# Mutating a minibinder against a DUF302 protein

Target, a DUF302 domain-containing protein from a Bdellovibrionales bacterium: MKLLLTLLVAGMFNAPTAWSAAGLVSVASQNDVQRTVDLLKQKAKTFGFEVVLVLDNASKTKDKKHGKLLLLDNPKHEWPLLSKSDTIGVDLPLKVLTFADKEGQVWMTYMDPRSIAARHNVSDSDEAEKLADALSSLTLVAATGKRQN

Starting binder, 67 residues: SNAEQIIALIDGSDDLRERIVEAVEESYFSGMSSKEILLIVLEVVLEEADEKDRPVVTAAIEQVKNA

Folding the sequences together gives this model.
Amino acid sequence: MKLLLTLLVAGMFNAPTAWSAAGLVSVASQNDVQRTVDLLKQKAKTFGFEVVLVLDNASKTKDKKHGKLLLLDNPKHEWPLLSKSDTIGVDLPLKVLTFADKEGQVWMTYMDPRSIAARHNVSDSDEAEKLADALSSLTLVAATGKRQN
Amino acid sequence: SNAEQIIALIDGSDDLRERIVEAVEESYFSGMSSKEILLIVLEVVLEEADEKDRPVVTAAIEQVKNA
Repeated sequence: MKLLLTLLVAGMFNAPTAWSAAGLVSVASQNDVQRTVDLLKQKAKTFGFEVVLVLDNASKTKDKKHGKLLLLDNPKHEWPLLSKSDTIGVDLPLKVLTFADKEGQVWMTYMDPRSIAARHNVSDSDEAEKLADALSSLTLVAATGKRQN
Repeated sequence: SNAEQIIALIDGSDDLRERIVEAVEESYFSGMSSKEILLIVLEVVLEEADEKDRPVVTAAIEQVKNA
């Protein structure tokens, strides 16, 4: 099950069903939760994001696993979206949740910016596409980056 | 499965992981789309793949191209 969702190639390997229905993207990380988050923070600016806030325990289970929620700001592409919709601000800034599932597999999950824009009836989605590309690249780097020994 | 095999290749080599990170960053700065970046990543994996793994990586590349 978890082996079907391990790279951003999930669409390539036919894992989009729940994603398509909910607009959620899930990226399996080859790093533990803390290392994944550290890489997200280290690489955010490379892909045009600033880390606004890190919330610990955003996903907490009885298994003593903790999630970390990162809020990522990208005013260049987010402000045009905000100008086009009175409601899209409920879904901005973008958020990436990093957590370990009960089998110990680490995931990053986020709402696809293209789905966010569509939900708020924003017809021109060039900015959403740019945000989606940036998140896809950032999460791929965080998932793949070198382990800290 | 194909995904498992590709992931195992990447997970098994810190050098390959670093090459992938560099390729993603360079491709992103060049203005490439997520699809184009994924193709470049798979080509980097293909360069490091042993003969037994190359068909799986080649098939993944073709699947992405045709998506």

The binder's second helix lies against a target surface formed by helical residues, including Lys43, Phe47, Ser137, Val141 and Thr144, and bordered by loops carrying Gln30, Asn31, Lys146 and Arg147. Its third helix begins beside target Asp133.

However plausible, all structures and binding effects here are predicted, not measured. Each mutant is made from and compared with the running best, initially the starting binder. Changes always name binder residues.

## Mutant 1

Problem: In helix 2, Asp14 grazes target Lys146 and Arg147. Binder Arg17 hydrogen-bonds to target Gln30, Asn31 and the Thr144 and Gly145 backbone, and rests against Thr144 and the like-charged Arg147. What does p.Asp14Ile/p.Arg17Tyr do?

Solution: It causes a large predicted loss, with no reliable placement of the binder. Tyrosine probably cannot replace arginine's fan of hydrogen-bond donors, though Ile14 may contribute.

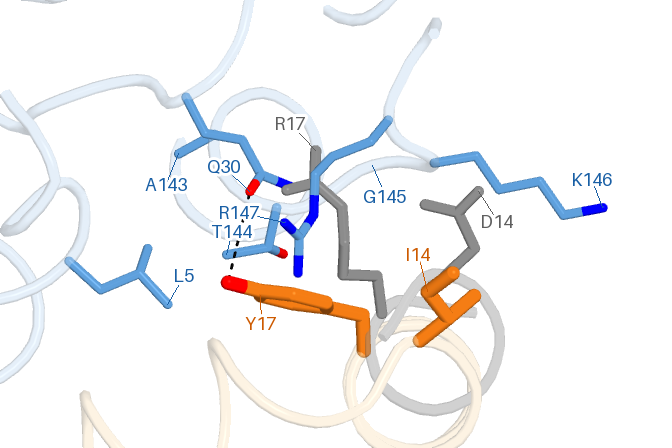
The p.Asp14Ile/p.Arg17Tyr changes near target Gln30 and Thr144 to Arg147, with old side chains gray, new ones orange and target residues blue. Throughout, dashed lines are the polar contacts of just the one model drawn; some don't hold up in repeat predictions, and the text doesn't count them.

## Mutant 2

Problem: Binder Arg17 bonds to the target's loops, while Gln63 in helix 4 has no lasting target contact. How does p.Arg17Val/p.Gln63Leu fare?

Solution: The calculation strongly disfavors it and finds no convincing complex. Valine's short side chain cannot hydrogen-bond, making position 17 the likelier cause.

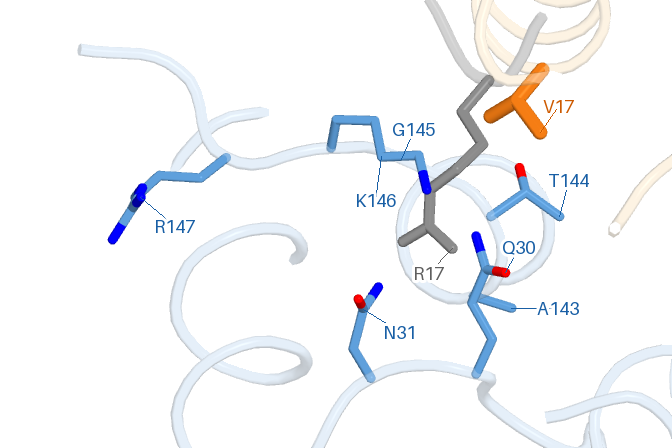
The p.Arg17Val change near target Gln30, Asn31 and Thr144.

## Mutant 3

Problem: Binder Val64, in helix 4, makes no regular target contact, whereas Arg17 reaches target Asn31. What follows from p.Arg17Asn/p.Val64Tyr?

Solution: This is a far poorer predicted binder, of uncertain placement. Asparagine can donate hydrogen bonds but probably lacks the reach; Tyr64's share is unknown.

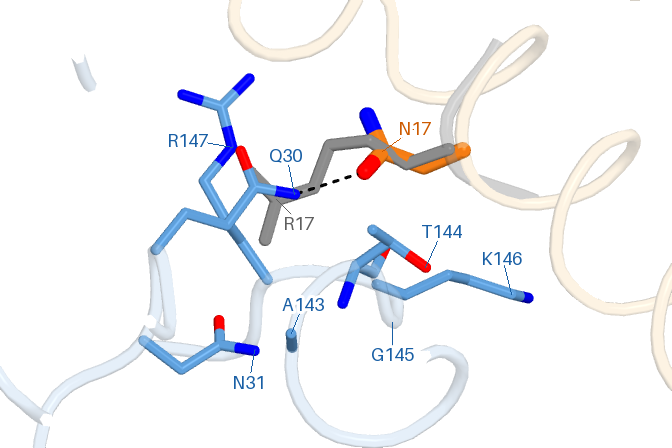
The p.Arg17Asn change near target Gln30, Asn31 and Gly145.

## Mutant 4

Problem: In helix 1, Ala3 has no stable target contact and Asp11 forms a salt bridge with target Arg147. With Arg17's loop bonds also involved, how does p.Ala3Phe/p.Asp11Thr/p.Arg17His compare?

Solution: It underperforms badly in silico, without a dependable binding mode. Histidine, shorter and mostly neutral, probably mimics arginine poorly, but the changes cannot be separated.

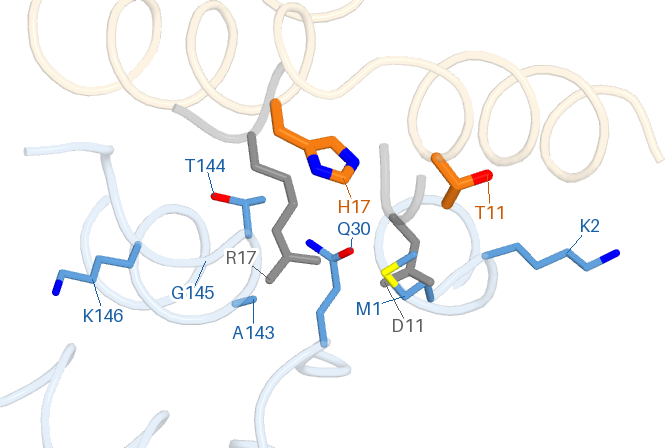
The p.Asp11Thr/p.Arg17His changes near target Gln30, Thr144 and Lys146.

## Mutant 5

Problem: Val45, in helix 3, has no persistent target contact. What does p.Val45Ile do?

Solution: Predicted binding is essentially unchanged, and the running best stays. The binder shifts, but Ile45 also remains off the interface, which may explain the tie.

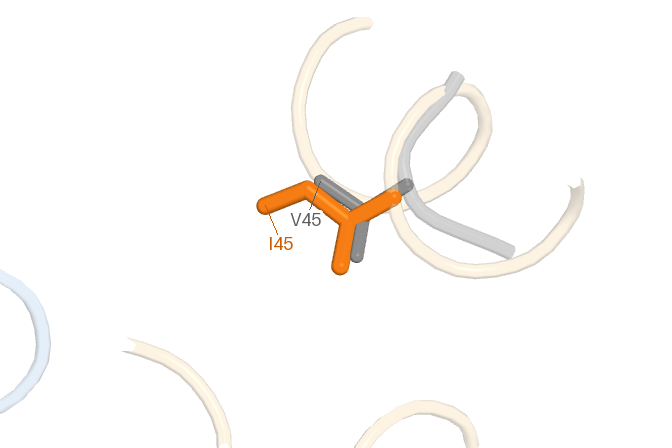
The p.Val45Ile change, with no target residue near enough to draw.

## Mutant 6

Problem: Binder Arg17 bonds to the loops, and Tyr28, further along helix 2, lies against target Phe47, Ala134 and Ser137. How does p.Arg17Lys/p.Tyr28Phe fare?

Solution: It is a poorer predicted binder. Lys17 touches target Thr144 and Lys146 without arginine's hydrogen bonds, and Phe28 keeps Phe47 and Ala134. The binder moves, separating its Asp11 from target Arg147 and its Phe29 from Thr46. Charge alone seems insufficient at position 17.

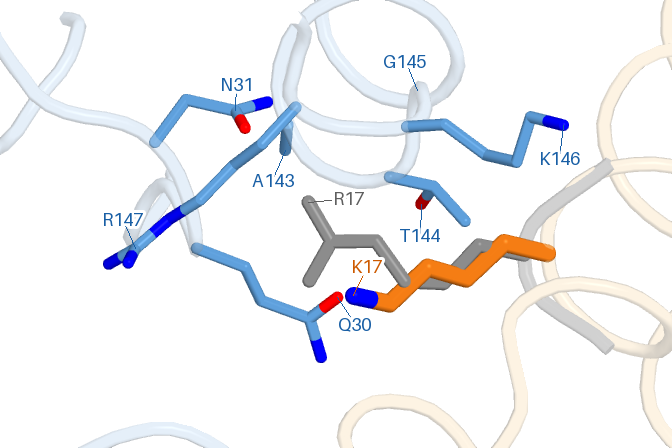
The p.Arg17Lys change near target Asn31, Thr144 and Lys146.

## Mutant 7

Problem: Glu18, in helix 2, leans on target Lys146. What does p.Glu18Asp do?

Solution: The calculation rates it about equal, so it is not kept. Asp18 retains the contact and gains a salt bridge with Lys146, perhaps worth little because water competes for surface charges.

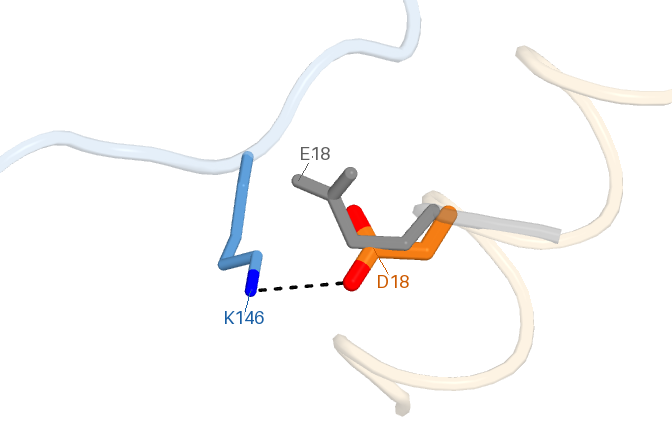
The p.Glu18Asp change beside target Lys146.

## Mutant 8

Problem: Binder loop residue Ser33 skims target Asp133, and Leu38 in helix 3 skims target Val9. What follows from p.Ser33Asn/p.Leu38His?

Solution: A predicted gain makes this the running best. Asn33 still only brushes Asp133, while His38 lightly meets Val9, Ser136 and Leu140. These faint contacts do not explain the gain or assign it to either change.

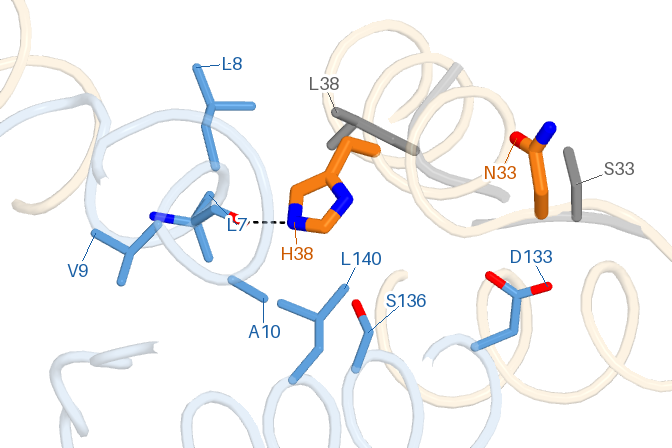
The p.Ser33Asn/p.Leu38His changes near target Val9, Asp133, Ser136 and Leu140.

## Mutant 9

Problem: Glu25, in helix 2, forms a salt bridge with target Lys43 and touches Thr46. How does p.Glu25Lys compare?

Solution: It is predicted to destabilize the complex severely, and no trustworthy arrangement emerges. This single change probably turns attraction to Lys43 into repulsion.

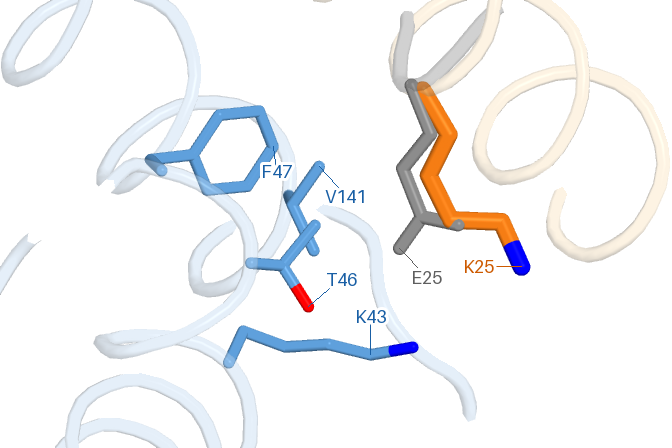
The p.Glu25Lys change, overlaid on the earlier pose, near target Lys43 and Thr46.

## Mutant 10

Problem: Ile6 in helix 1 has no regular target contact. In helix 2, Arg17 bonds to target Asn31 and the Thr144 and Gly145 backbone, and Val21 covers Val141. What does p.Ile6Ala/p.Arg17Lys/p.Val21Arg do?

Solution: The predicted loss is large and the docking unresolved. Besides removing Arg17, this mutant places a bulky charge at a hydrophobic contact, which may add to the cost.

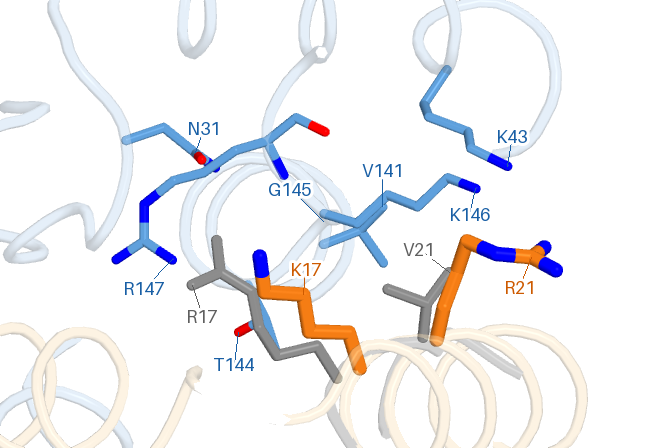
The p.Arg17Lys/p.Val21Arg changes, overlaid on the earlier pose, near target Asn31, Val141 and Thr144.

## Mutant 11

Problem: The binder's terminal Ser1 has no lasting target contact, Glu4 in helix 1 touches target Lys2, and Glu25 pairs with Lys43. How does p.Ser1Lys/p.Glu4Gln/p.Glu25Ala fare?

Solution: It is heavily disfavored by the calculation, with no credible placement. Alanine cannot form the salt bridge, so position 25 is the main suspect.

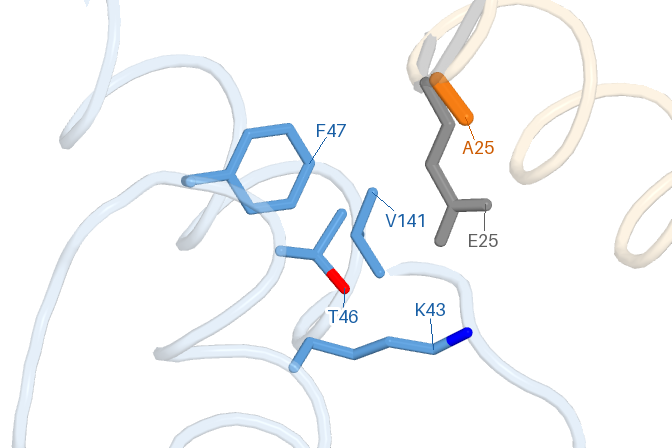
The p.Glu25Ala change, overlaid on the earlier pose, near target Lys43 and Phe47.

## Mutant 12

Problem: Binder Asp14 grazes target Lys146, while Glu25 meets Lys43 and Thr46. What follows from p.Asp14Ala/p.Glu25Gln?

Solution: This is a much poorer predicted binder, with no settled orientation. Glutamine keeps glutamate's shape without its charge, suggesting that the charge matters, although Ala14 could share the blame.

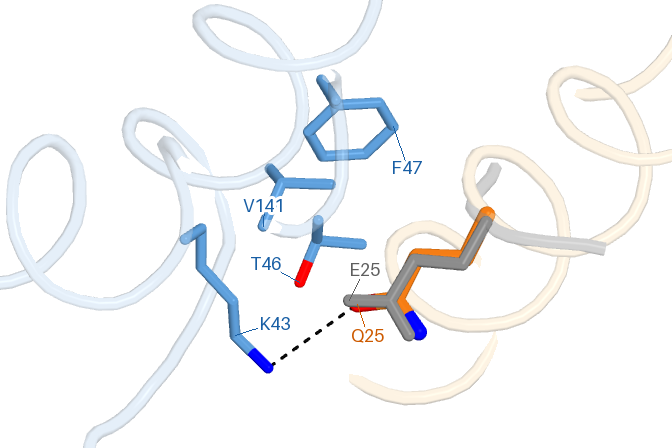
The p.Glu25Gln change near target Lys43, Thr46 and Phe47.

## Mutant 13

Problem: Binder Glu18 rests against target Lys146. What does p.Glu18Arg do?

Solution: It underperforms in silico. Arg18 holds no lasting target contact, plausibly because Lys146 repels it. That fits the tolerance of aspartate here.

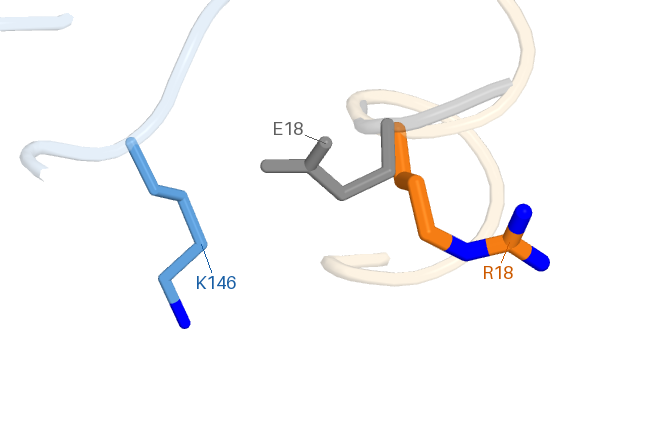
The p.Glu18Arg change beside target Lys146.

## Mutant 14

Problem: Binder Tyr28 lies against target Phe47 and Ala134. How does p.Tyr28His compare?

Solution: The result is a predicted loss. His28 touches the same residues, so contacts alone do not explain it. A smaller, more polar ring may cover this hydrophobic patch less well.

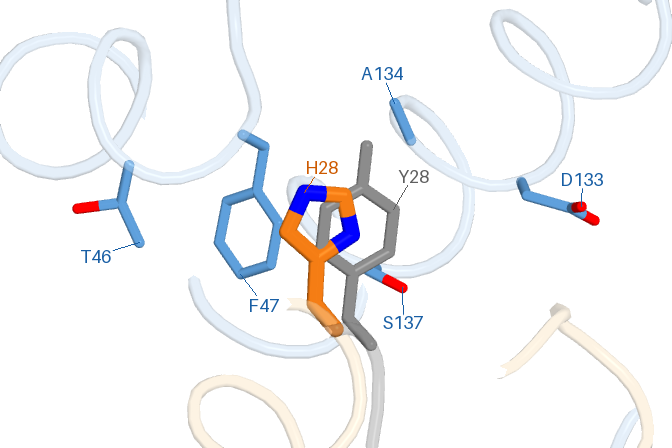
The p.Tyr28His change near target Phe47, Ala134 and Ser137.

## Mutant 15

Problem: Ile7, in helix 1, has a backbone hydrogen bond with target Gln30. What does p.Ile7Phe do?

Solution: It is predicted to stabilize the complex and becomes the running best. Phe7 keeps the bond and settles against target Ala28, Ser29 and Gln30. The binder shifts, its Glu18 leaving Lys146 and its Glu25 leaving Thr46. The ring's broader coverage probably outweighs those losses.

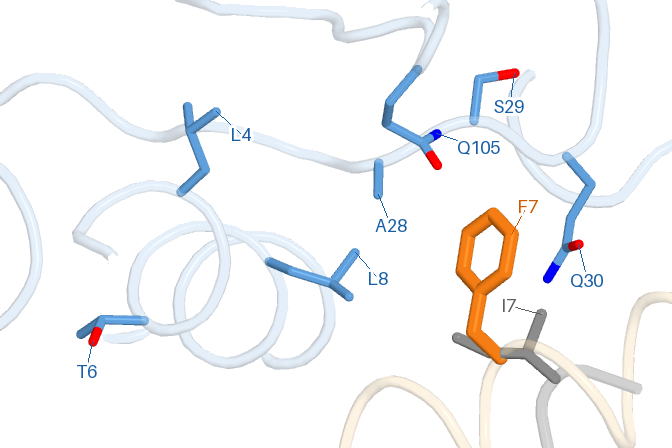
The p.Ile7Phe change near target Ala28, Ser29, Gln30 and Gln105.

## Mutant 16

Problem: Binder Glu4 now has no stable target contact, and Asp11 pairs with target Arg147. How does p.Glu4Ala/p.Asp11Gly fare?

Solution: The calculation favors it, and both changes carry forward. Ala4 stays clear of the target, while Gly11 trades the salt bridge for a backbone hydrogen bond with Arg147. Binder Phe7 gains target Gln105, and binder Ile10 leaves Gln30. Glycine may let helix 1 sit differently, but neither change is tested alone.

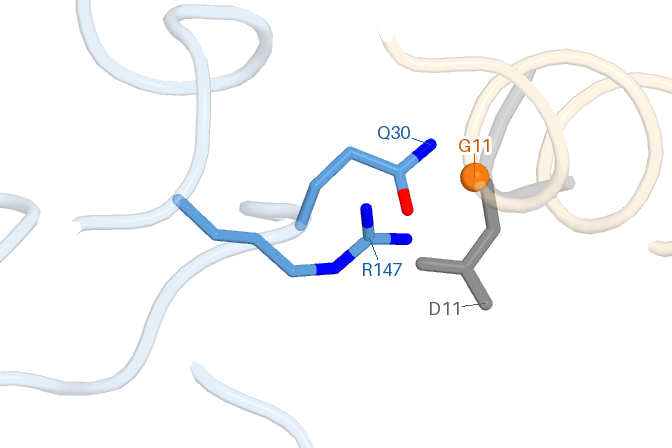
The p.Asp11Gly change near target Gln30 and Arg147.

## Mutant 17

Problem: Along helix 2, Arg17 bonds to target Asn31 and the Thr144 and Gly145 backbone, Val24 nestles among Ser137, Leu140 and Val141, and Tyr28 covers Phe47, Ala134 and Ser137. What follows from p.Arg17Lys/p.Val24Phe/p.Tyr28Ile?

Solution: It underperforms sharply in silico, yielding no reliable complex. Losing Arg17, crowding position 24 and removing the ring at 28 could each contribute.

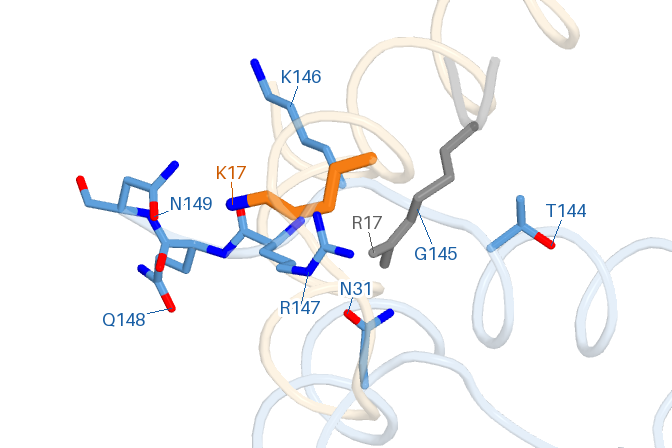
The p.Arg17Lys change, overlaid on the earlier pose, near target Asn31, Thr144 and Gly145.

## Mutant 18

Problem: Binder Val24 meets target Ser137, Leu140 and Val141, Tyr28 meets Phe47, Ala134 and Ser137, and neighboring Phe29 meets Thr46. What does p.Val24Thr/p.Tyr28Phe/p.Phe29Glu do?

Solution: This better predicted binder becomes the running best. Thr24 and Phe28, shaped like their predecessors, keep those contacts, while Glu29 only brushes Thr46. Binder Ser34 gains a hydrogen bond to target Asp133, and His38 one to Ser136. Better seating of helix 3 may explain the gain, though no single change can be credited.

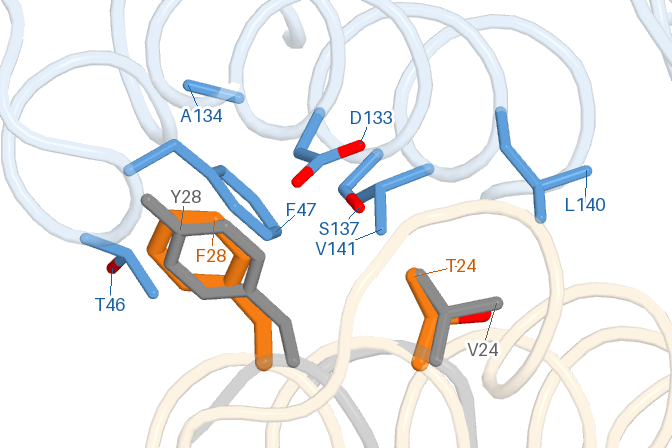
The p.Val24Thr/p.Tyr28Phe changes near target Phe47, Ala134, Ser137 and Val141.

## Mutant 19

Problem: Binder Phe7 covers target Ala28 to Gln30, Gly11 grazes Gln30, and Phe28 covers Phe47, Ala134 and Ser137. How does p.Phe7Ile/p.Gly11Val/p.Phe28Leu compare?

Solution: The predicted loss is large, and the binder's position becomes uncertain. Ile7 reverses an earlier gain, valine may crowd position 11, and Leu28 lacks a flat ring. Their separate costs are unknown.

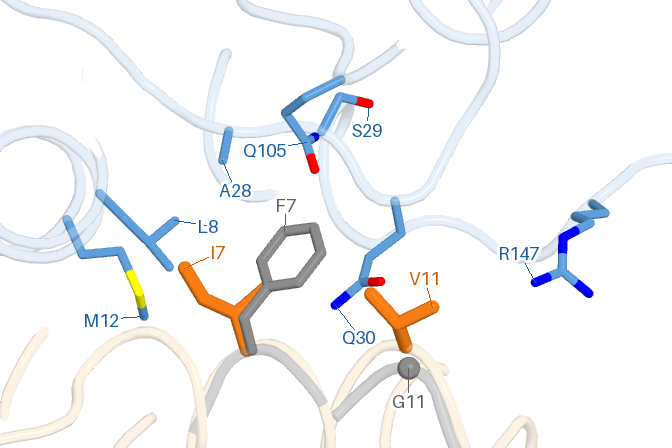
The p.Phe7Ile/p.Gly11Val changes, overlaid on the earlier pose, near target Ala28, Gln30 and Arg147.

## The best design and what the target wants

Mutant 18 is the overall best, a far better predicted binder than the start, with a confidently modelled interface. It carries p.Glu4Ala/p.Ile7Phe/p.Asp11Gly/p.Val24Thr/p.Tyr28Phe/p.Phe29Glu/p.Ser33Asn/p.Leu38His.

Final sequence: SNAAQIFALIGGSDDLRERIVEATEESFESGMNSKEIHLIVLEVVLEEADEKDRPVVTAAIEQVKNA

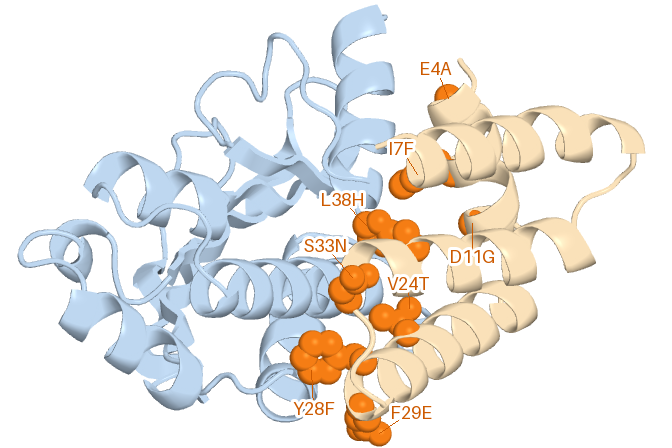
The final complex, with the target pale blue, the binder pale orange and side chains that differ from the start as orange spheres.

The predictions favor two charged anchors on binder helix 2. Arg17 bonds to target Asn31 and the Thr144 and Gly145 backbone; every mutant replacing it fares worse, although each carries other changes. Glu25 supplies a negative charge for target Lys43.

Between and beyond these anchors, they favor hydrophobic Ile20 and Val21 against target Thr144 and Val141, a compact valine or threonine at 24, and phenylalanine or tyrosine at 28 against Phe47 and Ala134. On the flanks, Phe7 covers target Ala28 to Gln30, while Ser34 and His38 hydrogen-bond to Asp133 and Ser136. The best design does without Asp11's salt bridge and Phe29's ring.

The calculations argue against positive charge at binder position 18 or 25, histidine at 28, and any tested substitute for Arg17 or Glu25. Less certainly, they discourage bulky residues at 21 or 24 and aliphatic side chains at 28.